A nanobody against a bacterial short-chain dehydrogenase/reductase

Target enzyme: MHFYFITGTSSGIGKALAEQLLLREDVRVYGISRTSGINHPNYQHIFADLSDAAQLNQLYPLFKKVYQQTDSVYLINNAAVIEPIRYAGDFSEQAIQQFIQVNLNTPVQLINAFLNIPDTDFQKRVILNVSSGAATKVIDGWSLYGSTKAALDHFSLHIAKELQIKGEGKTTVFSIAPGVVDTPMQEKIRNTAEENFSTVDRFNQLKQNNELVSASIISEKYIRILDQPLDFPNVIFSLRDIS

Starting nanobody: QVQLQESGGGLVQAGGSLTLSCAVSGLISSIMAVGWFRQAPGKEREFVAAIILSDGRTYYTDSVKGRFTISRDNAKNTVFLQMNSLKPEDTAVYYCAAIPVVIEELITRPSEWQYWGQGTQVTVSS

A model of the two together, with the target as the first chain:
């Protein structure tokens, strides 16, 4: 039995990933978001507001309540926000707090809880953070998005190092940029005013030229990594770097 | 801190209808669902219905499907349980409950629910 915990399953990569995994018989998929869009006997939804730190405290016993002793257990931190896209100086206090909570604090809190699963309860554990090229490439107007993804990348390096020092051989940690994917997040990017994001026309060109990759194709690549994590030695990389 | 107050209970003849109300106050943004449980004399508290506040999805125990409807008002601070075609077996104290996070497969377990009202009596006479 393989247990998958995926944040942000209502749309985009998270939905496609969950739907592809559900084609298998020996899987249980737990989607974590405010709304559900998947109906399958092996899918269970966890209704939570990932911008609310207090609700996440209720998620800590989740990993102990719902999974059984299993072959494999997976945490995929996919949920993220991209708005507001604008220059620093123009953020509200609430927007800053919410952005950091969803994109950084929430994945860190879930990873911390996930690592607390006793190592006798699984044969393989994979933590996969959906990152972004914006973690290393500076795009104007994306200061909150890029900074939170860079922090998550670096946190993933720390966790991988700690596991190595402990001699823990069952757990693999990744932070992986998917490239430019055809999702509702990309639509939000394209709808941003040029004064807040000077290169918005390049993203419109990607859509117009059919250069966006489907969420289905991206999900297949993520699943290949989840199935064979030891084939991928780097903690941080891009799906563009694999065939 | 969330507070829940039930109203609308009473005596009704079999085949009749009642509407229960649950007024929700306090930190409403901290909860994801409101539900109804009931407890008949000498029995354990059992799940009746729930509504997810974020998207309106509803859940019902099998014995009430098609007869009971859970809903919320436009202000979203009151949750209703419309009970139609009532049977003597529906006689119980009905409790409103609220929960910050809903694990869908555990929604029927009273131990998962954090906030509870005082209960309102529903009596269905034959």
């Amino acid at each position: 039995m393989h247990f998958y915990f995926i944040t942000g399953t209502s749309s985009g990569i998270g939905k496609a990933l969950a739907e592809q995994l559900l084609l298998r018989e020996d899987v249980r998929v737990y989607g974590i978001s405010r709304t559900s869009g998947i109906n399958h006997p092996n899918y269970q939804h966890i209704f939570a507001d990932l911008s609310d730190a207090a609700q996440l405290n209720q998620l800590y016993p989740l990993f102990k309540k719902v999974y059984q002793q299993t072959d494999s257990v997976y945490l995929i931190n996919n949920a993220a926000v991209i708005e507001p896209i604008r220059y620093a100086g123009d953020f509200s206090e609430q927007a800053i707090q919410q952005f950091i909570q969803v994109n950084l604090n929430t994945p860190v809190q879930l990873i911390n809880a996930f690592l607390n699963i006793p190592d006798t309860d699984f044969q393989k554990r994979v933590i996969l953070n959906v990152s972004s090229g914006a973690a290393t490439k500076v795009i104007d107007g994306w200061s909150l998005y890029g900074s939170t993804k860079a922090a998550l990348d670096h946190f993933s390096l720390h966790i991988a190092k700690e596991l190595q020092i402990k001699g823990e051989g069952k757990t693999t940690v990744f932070s992986i940029a998917p490239g430019v994917v055809d999702t509702p997040m990309q639509e939000k990017i394209r709808n941003t005013a040029e004064e807040n994001f000077s290169t918005v026309d390049r993203f419109n060109q990607l859509k117009q030229n059919n250069e966006l990759v489907s969420a289905s194709i991206i999900s297949e690549k993520y699943i290949r990594i989840l199935d064979q994590p030891l084939d991928f030695p780097n903690v941080i990389f891009s799906l563009r770097d694999i065939s | 801190q969330v507070q829940l107050q039930e109203s609308g209970g009473g005596l009704v003849q079999a085949g009749g209808s009642l509407t229960l109300s649950c007024a929700v106050s306090g930190l409403i943004s901290s909860i994801m669902a409101v539900g109804w449980f009931r407890q008949a004399p000498g029995k354990e508290r059992e799940f009746v219905a729930a509504i997810i506040l974020s998207d309106g999805r509803t859940y019902y125990t099998d014995s009430v499907k098609g007869r009971f409807t859970i809903s919320r008002d436009n202000a979203k601070n009151t949750v209703f349980l419309q009970m139609n075609s009532l049977k003597p077996e529906d006689t119980a104290v009905y409790y409103c409950a609220a929960i910050p996070v809903v694990i869908e497969e555990l929604i029927t377990r009273p131990s998962e629910w954090q906030y509870w009202g005082q209960g309102t009596q529903v009596t269905v006479s034959s």

The site centres on a target strand containing His45, Ile46 and Phe47, flanked by loops and a helix bearing Gln55, Gln58, Leu59, Leu62 and Lys65. The nanobody lays its CDR3 loop along the strand, with CDR1 and CDR2 alongside. Numbering is sequential along each chain, and every substitution is in the binder. All structures and outcomes here are computed predictions, not measurements.

Q: With serine 30 to threonine, isoleucine 31 to lysine, arginine 57 to alanine and glutamate 105 to proline, does the binder retain less affinity?

A: Yes, far less is predicted, and no reliable pose emerges. CDR1 positions 30 and 31 only graze the target, but Arg57 in CDR2 rests on target Phe47, and Glu105 in CDR3 hydrogen bonds to target Tyr30 and Gln44. Losing these contacts may matter, though no substitution is isolated.

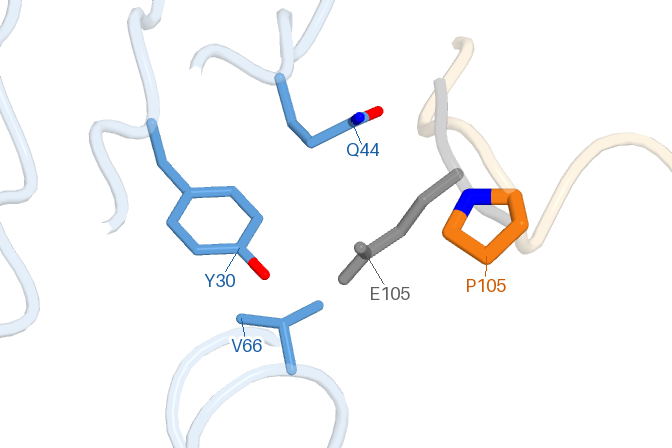
Glutamate 105 to proline, overlaid on the earlier pose near target Tyr30 and Gln44, with the old side chain gray, the new orange and the target blue. Dashes in these pictures mark polar contacts in a single prediction; the text follows the consensus of the predictions, so the two can differ.

Q: How does valine 101 to leucine rate?

A: Neutral, most likely, in the prediction. This CDR3 residue keeps target Ala48, Gln55 and Gln58 and extends to Ile46, while binder Glu112 loses its salt bridge to target Lys65. The changes may offset each other. The starting sequence remains the working design.

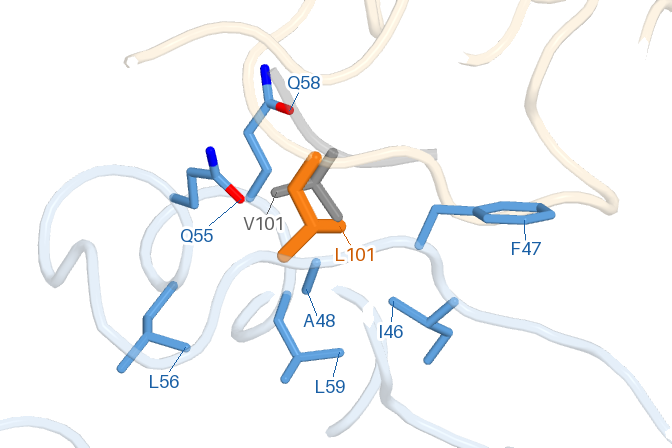
Valine 101 to leucine among target Ile46, Ala48, Gln55 and Gln58.

Q: How would serine 30 to leucine, serine 54 to glycine, proline 100 to lysine and isoleucine 103 to valine change the interaction?

A: They would greatly weaken the modelled interaction, leaving its placement uncertain. Ser54 in CDR2 hydrogen bonds to the backbone of target Arg34, and Ile103 in CDR3 touches target Ile46 and Leu62. Shortening both could loosen the fit.

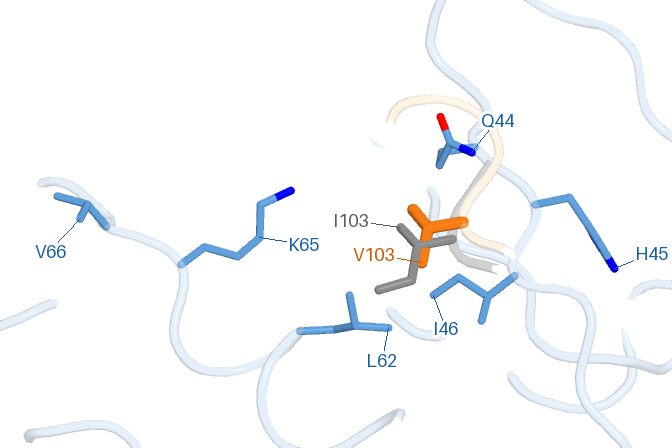
Isoleucine 103 to valine near target Ile46 and Leu62.

Q: What do serine 30 to arginine, proline 100 to arginine, valine 101 to leucine and leucine 106 to phenylalanine do to affinity?

A: They raise predicted affinity, and all four enter the working design. Arg30 forms a salt bridge with target Asp49, where serine only skimmed the surface. Arg100 gives up proline's contact with target Gln58 and pairs with Asp52. Leu101 again reaches target Ile46, and position 106 shifts from target Lys65 to the nonpolar Leu62. Matching an acidic patch plausibly helps, but the credit belongs to the set.

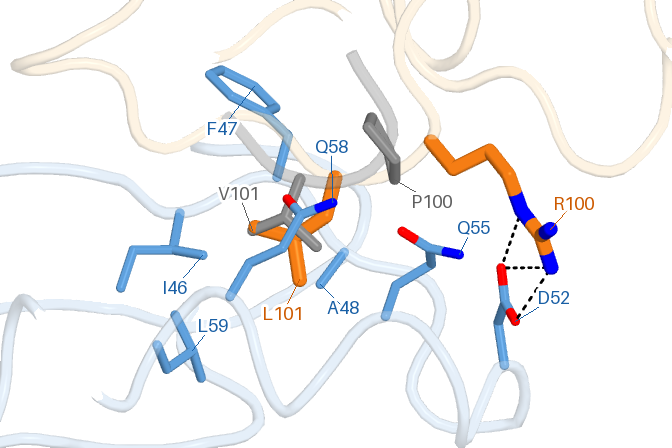
Valine 101 to leucine and proline 100 to arginine near target Ile46, Asp52 and Gln55.

Q: After isoleucine 52 to valine, tyrosine 59 to isoleucine, leucine 101 to aspartate and isoleucine 103 to methionine, is less affinity retained?

A: Yes, much less is expected, with no dependable pose. In CDR2, Ile52 lies against target Phe47 and Tyr59 brushes it. One suspect is Asp101, which brings a charge to where leucine covers target Ile46 and Ala48.

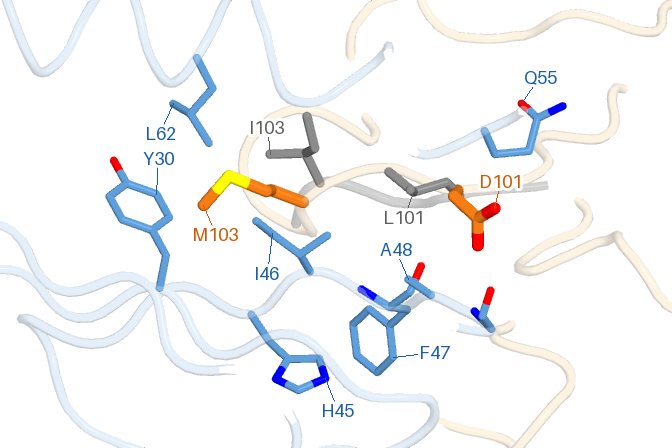
Leucine 101 to aspartate and isoleucine 103 to methionine, overlaid on the earlier pose near target Ile46 and Ala48.

Q: How should we rate aspartate 55 to tyrosine, arginine 100 to tyrosine, leucine 101 to valine and isoleucine 103 to leucine?

A: Very harmful to predicted binding, most likely. Tyr55 in CDR2 adds contacts with target Phe47 and Ser36, but Tyr100 cannot keep the salt bridge to target Asp52, and Val101 withdraws from target Ile46. Leu103 trades target Leu59 for Tyr30 and Leu62, and binder Glu105 loses its hydrogen bond to that tyrosine. The gains apparently fail to cover the losses.

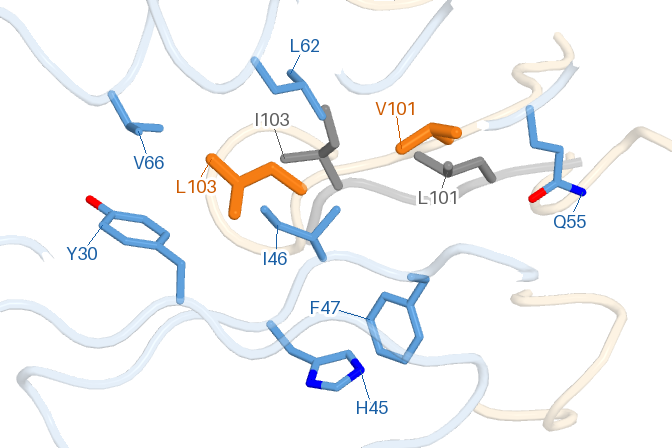
Leucine 101 to valine and isoleucine 103 to leucine near target Tyr30, Ile46 and Leu62.

Q: How would isoleucine 103 to aspartate alter the interaction?

A: It would sharply weaken predicted binding, and the binder finds no settled position. Isoleucine nestles against target Ile46 and Leu59. A carboxylate there would probably shed water without finding a partner, which suggests that this spot needs a nonpolar side chain.

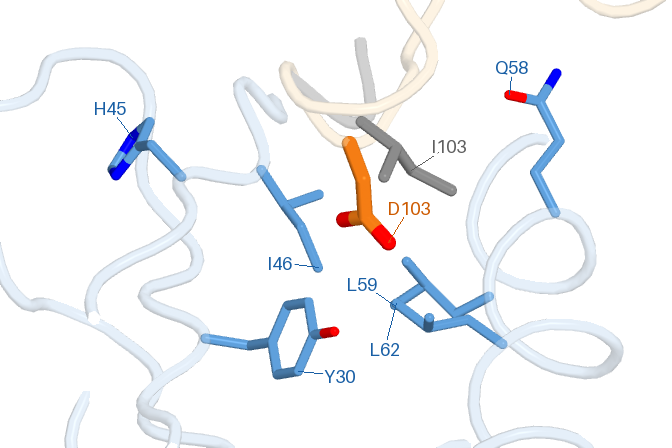
Isoleucine 103 to aspartate, overlaid on the earlier pose near target Ile46, Leu59 and Leu62.

Q: What happens to affinity with methionine 32 to phenylalanine, tyrosine 59 to phenylalanine, arginine 100 to lysine and valine 102 to serine?

A: Predicted affinity falls steeply, and the pose is unresolved. Met32 in CDR1 fits against target Phe47, Ala48 and Asp49, where a rigid ring might crowd. Serine at 102 offers less nonpolar surface to target Phe47 than valine does. Either could contribute, as could the other two substitutions.

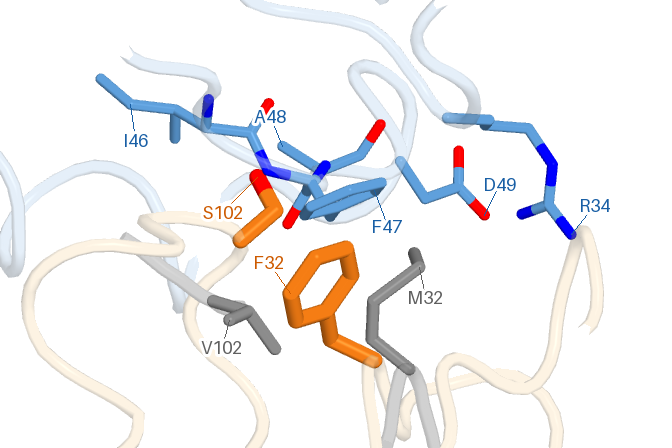
Methionine 32 to phenylalanine and valine 102 to serine, overlaid on the earlier pose near target Phe47 and Ala48.

Q: Does the serine 111 to glycine variant retain less affinity than the working design?

A: No, it is predicted to retain about the same. Neither residue at this CDR3 position holds a lasting contact with the target. A few contacts shift elsewhere with little net effect, and serine stays.

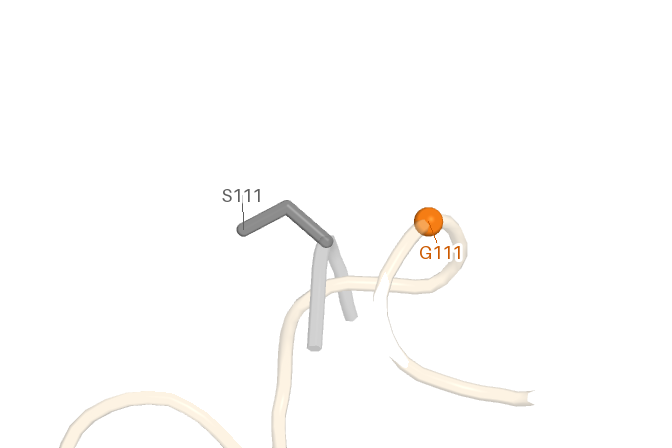
Serine 111 to glycine, with no target residue near enough to draw.

Q: How does aspartate 55 to methionine rate?

A: Beneficial to modelled binding, most likely, and it joins the working design. Aspartate touches only target Thr35, whereas methionine also reaches Phe47. A flexible, nonpolar chain seems to suit the ring's surroundings. Tyr55 reached that ring too, but its accompanying substitutions obscure its own effect.

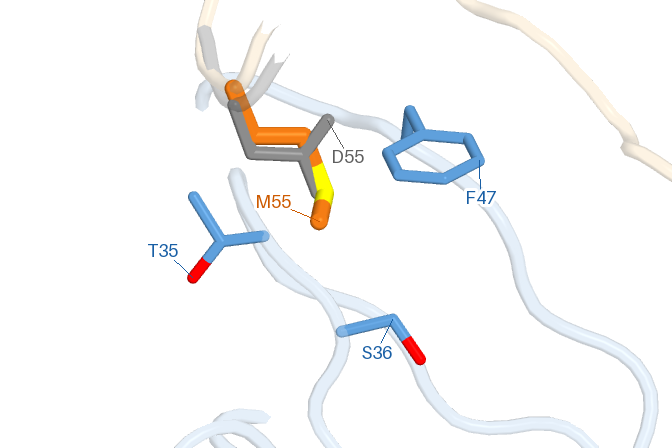
Aspartate 55 to methionine beside target Thr35, Ser36 and Phe47.

Q: How would arginine 100 to asparagine, leucine 101 to phenylalanine, glutamate 104 to aspartate and glutamate 105 to leucine affect the interaction?

A: They would weaken it greatly, by prediction. Phe101 keeps leucine's partners, and Asp104 keeps the backbone pairing with target His45 but no longer touches Phe47. Asn100 exchanges the salt bridge to target Asp52 for a backbone hydrogen bond to Gln55. Leu105 rests on target Gln44, giving up a hydrogen bond to Tyr30 and a salt bridge to Lys65. The lost charge pairs are a plausible cause.

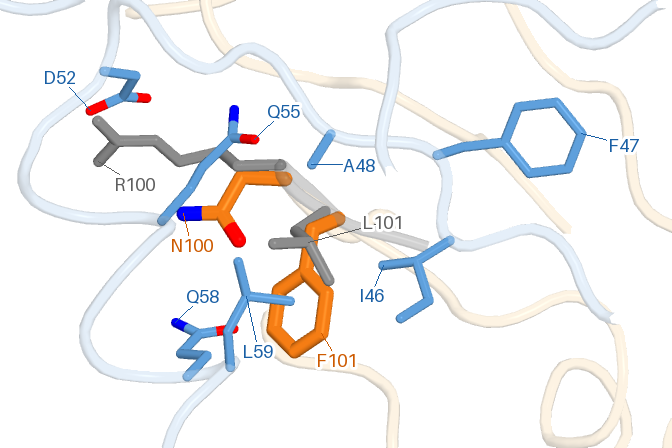
Leucine 101 to phenylalanine and arginine 100 to asparagine near target Ile46, Asp52 and Gln55.

Q: What do isoleucine 52 to serine, serine 54 to alanine, arginine 57 to lysine and valine 102 to threonine do to affinity?

A: They lower computed affinity drastically, and no convincing complex forms. Positions 52, 57 and 102 all touch target Phe47, and two of them gain hydroxyls, while position 54 loses its hydroxyl beside target Arg34. A more polar surround probably suits the ring poorly.

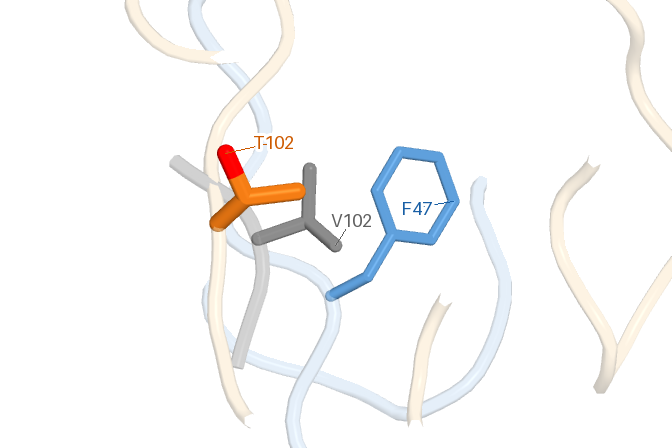
Valine 102 to threonine, overlaid on the earlier pose beside target Phe47.

Q: Does the valine 102 to lysine variant hold less affinity?

A: Yes, far less in the model, which cannot place it with confidence. Val102 pairs its backbone with target Phe47 and sets its side chain against that residue. Lysine could in principle make the same backbone bond, so its length, charge or weaker preference for a strand is the likelier problem.

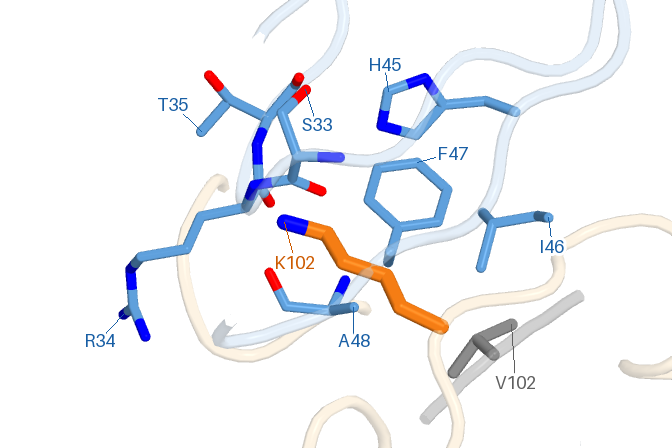
Valine 102 to lysine, overlaid on the earlier pose near target Arg34, His45 and Phe47.

Q: How do tyrosine 59 to leucine, isoleucine 99 to aspartate, leucine 101 to phenylalanine and isoleucine 103 to proline rate?

A: Severely harmful, most likely, with no trustworthy predicted pose. Positions 59 and 99 have only marginal contacts, but Ile103 sits against target Ile46, Leu59 and Leu62. Proline could both vacate that patch and distort the paired backbone on either side.

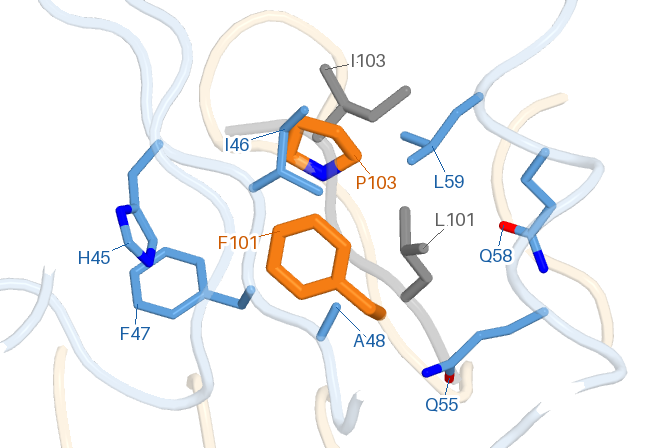
Leucine 101 to phenylalanine and isoleucine 103 to proline, overlaid on the earlier pose near target Ile46, Leu59 and Gln58.

Q: How would leucine 101 to glycine, valine 102 to proline, isoleucine 103 to phenylalanine and glutamate 105 to aspartate change the interaction?

A: They would greatly weaken predicted binding and leave the pose in doubt. Glycine removes the side chain lying between the target's strand and helix, and proline lacks the amide hydrogen used in strand pairing. Phe103 is bulkier and Asp105 shorter, so several faults may combine.

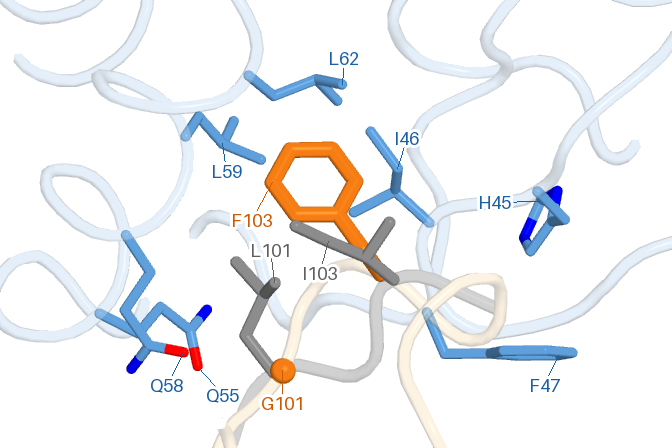
Isoleucine 103 to phenylalanine and leucine 101 to glycine, overlaid on the earlier pose near target Ile46, Leu59 and Leu62.

Q: What does isoleucine 99 to valine do to affinity?

A: It leaves predicted affinity about unchanged. Both side chains only skim target Gln58 from CDR3, so one carbon fewer seems to matter little. The working design keeps isoleucine.

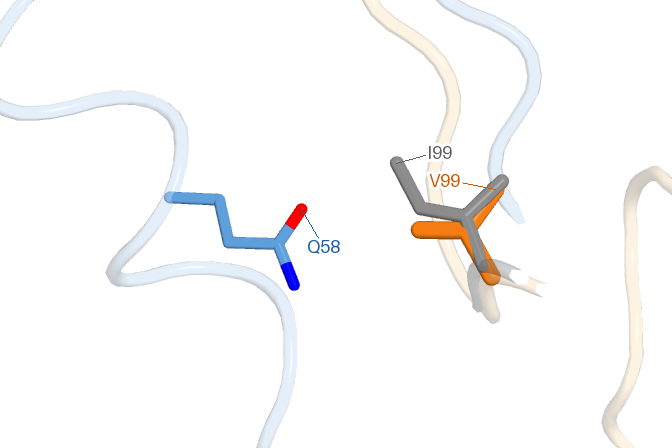
Isoleucine 99 to valine beside target Gln58.

Q: With tyrosine 59 to phenylalanine, isoleucine 99 to leucine, leucine 101 to valine and valine 102 to methionine, is less affinity retained?

A: Yes, much less is predicted. Met102 preserves valine's contacts with target Phe47, but Val101 lets go of target Ile46 and Leu59, and positions 59 and 99 lose their faint contacts. Binder Met32, Ser54 and Arg57 also lose some packing. Since valine and leucine at 101 performed alike earlier, the contacts do not fully explain so large a drop.

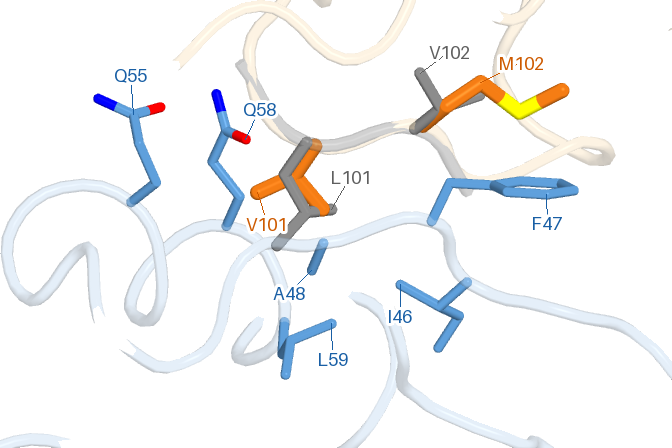
Leucine 101 to valine and valine 102 to methionine near target Ile46, Phe47 and Leu59.

The best design overall carries serine 30 to arginine, aspartate 55 to methionine, proline 100 to arginine, valine 101 to leucine and leucine 106 to phenylalanine. It is predicted to bind far better than the start, through a confidently modelled interface.

Final nanobody: QVQLQESGGGLVQAGGSLTLSCAVSGLISRIMAVGWFRQAPGKEREFVAAIILSMGRTYYTDSVKGRFTISRDNAKNTVFLQMNSLKPEDTAVYYCAAIRLVIEEFITRPSEWQYWGQGTQVTVSS

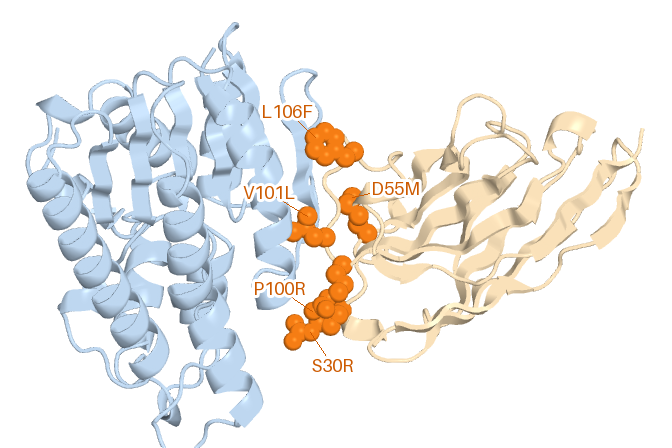
The final complex, with the target pale blue, the binder pale orange and the substituted side chains as orange spheres.

The predictions favor a CDR3 whose Val102 and Glu104 pair backbone to backbone with target Phe47 and His45. They favor nonpolar side chains at binder positions 101, 103 and 106, covering target Ile46, Leu59 and Leu62. Around target Phe47 they favor a largely nonpolar collar of Met32, Ile52, Met55 and Val102, joined by Arg57, with Ser54 bonding to the nearby backbone of target Arg34.

At the edges, the favored design matches charges: Arg100 with target Asp52, and Glu105 with target Lys65 as well as a hydrogen bond to Tyr30. Arg30 also touches target Asp52, though its salt bridge to Asp49 is absent from the final model. Binder Arg109 remains near target Lys65, a possible repulsion left untested.

Small changes at 99 and 111 appear tolerated. The predictions argue most clearly against lysine at 102 and aspartate at 103. From combined substitutions, they also caution against prolines in the paired strand, added hydroxyls around target Phe47 and loss of the salt bridges.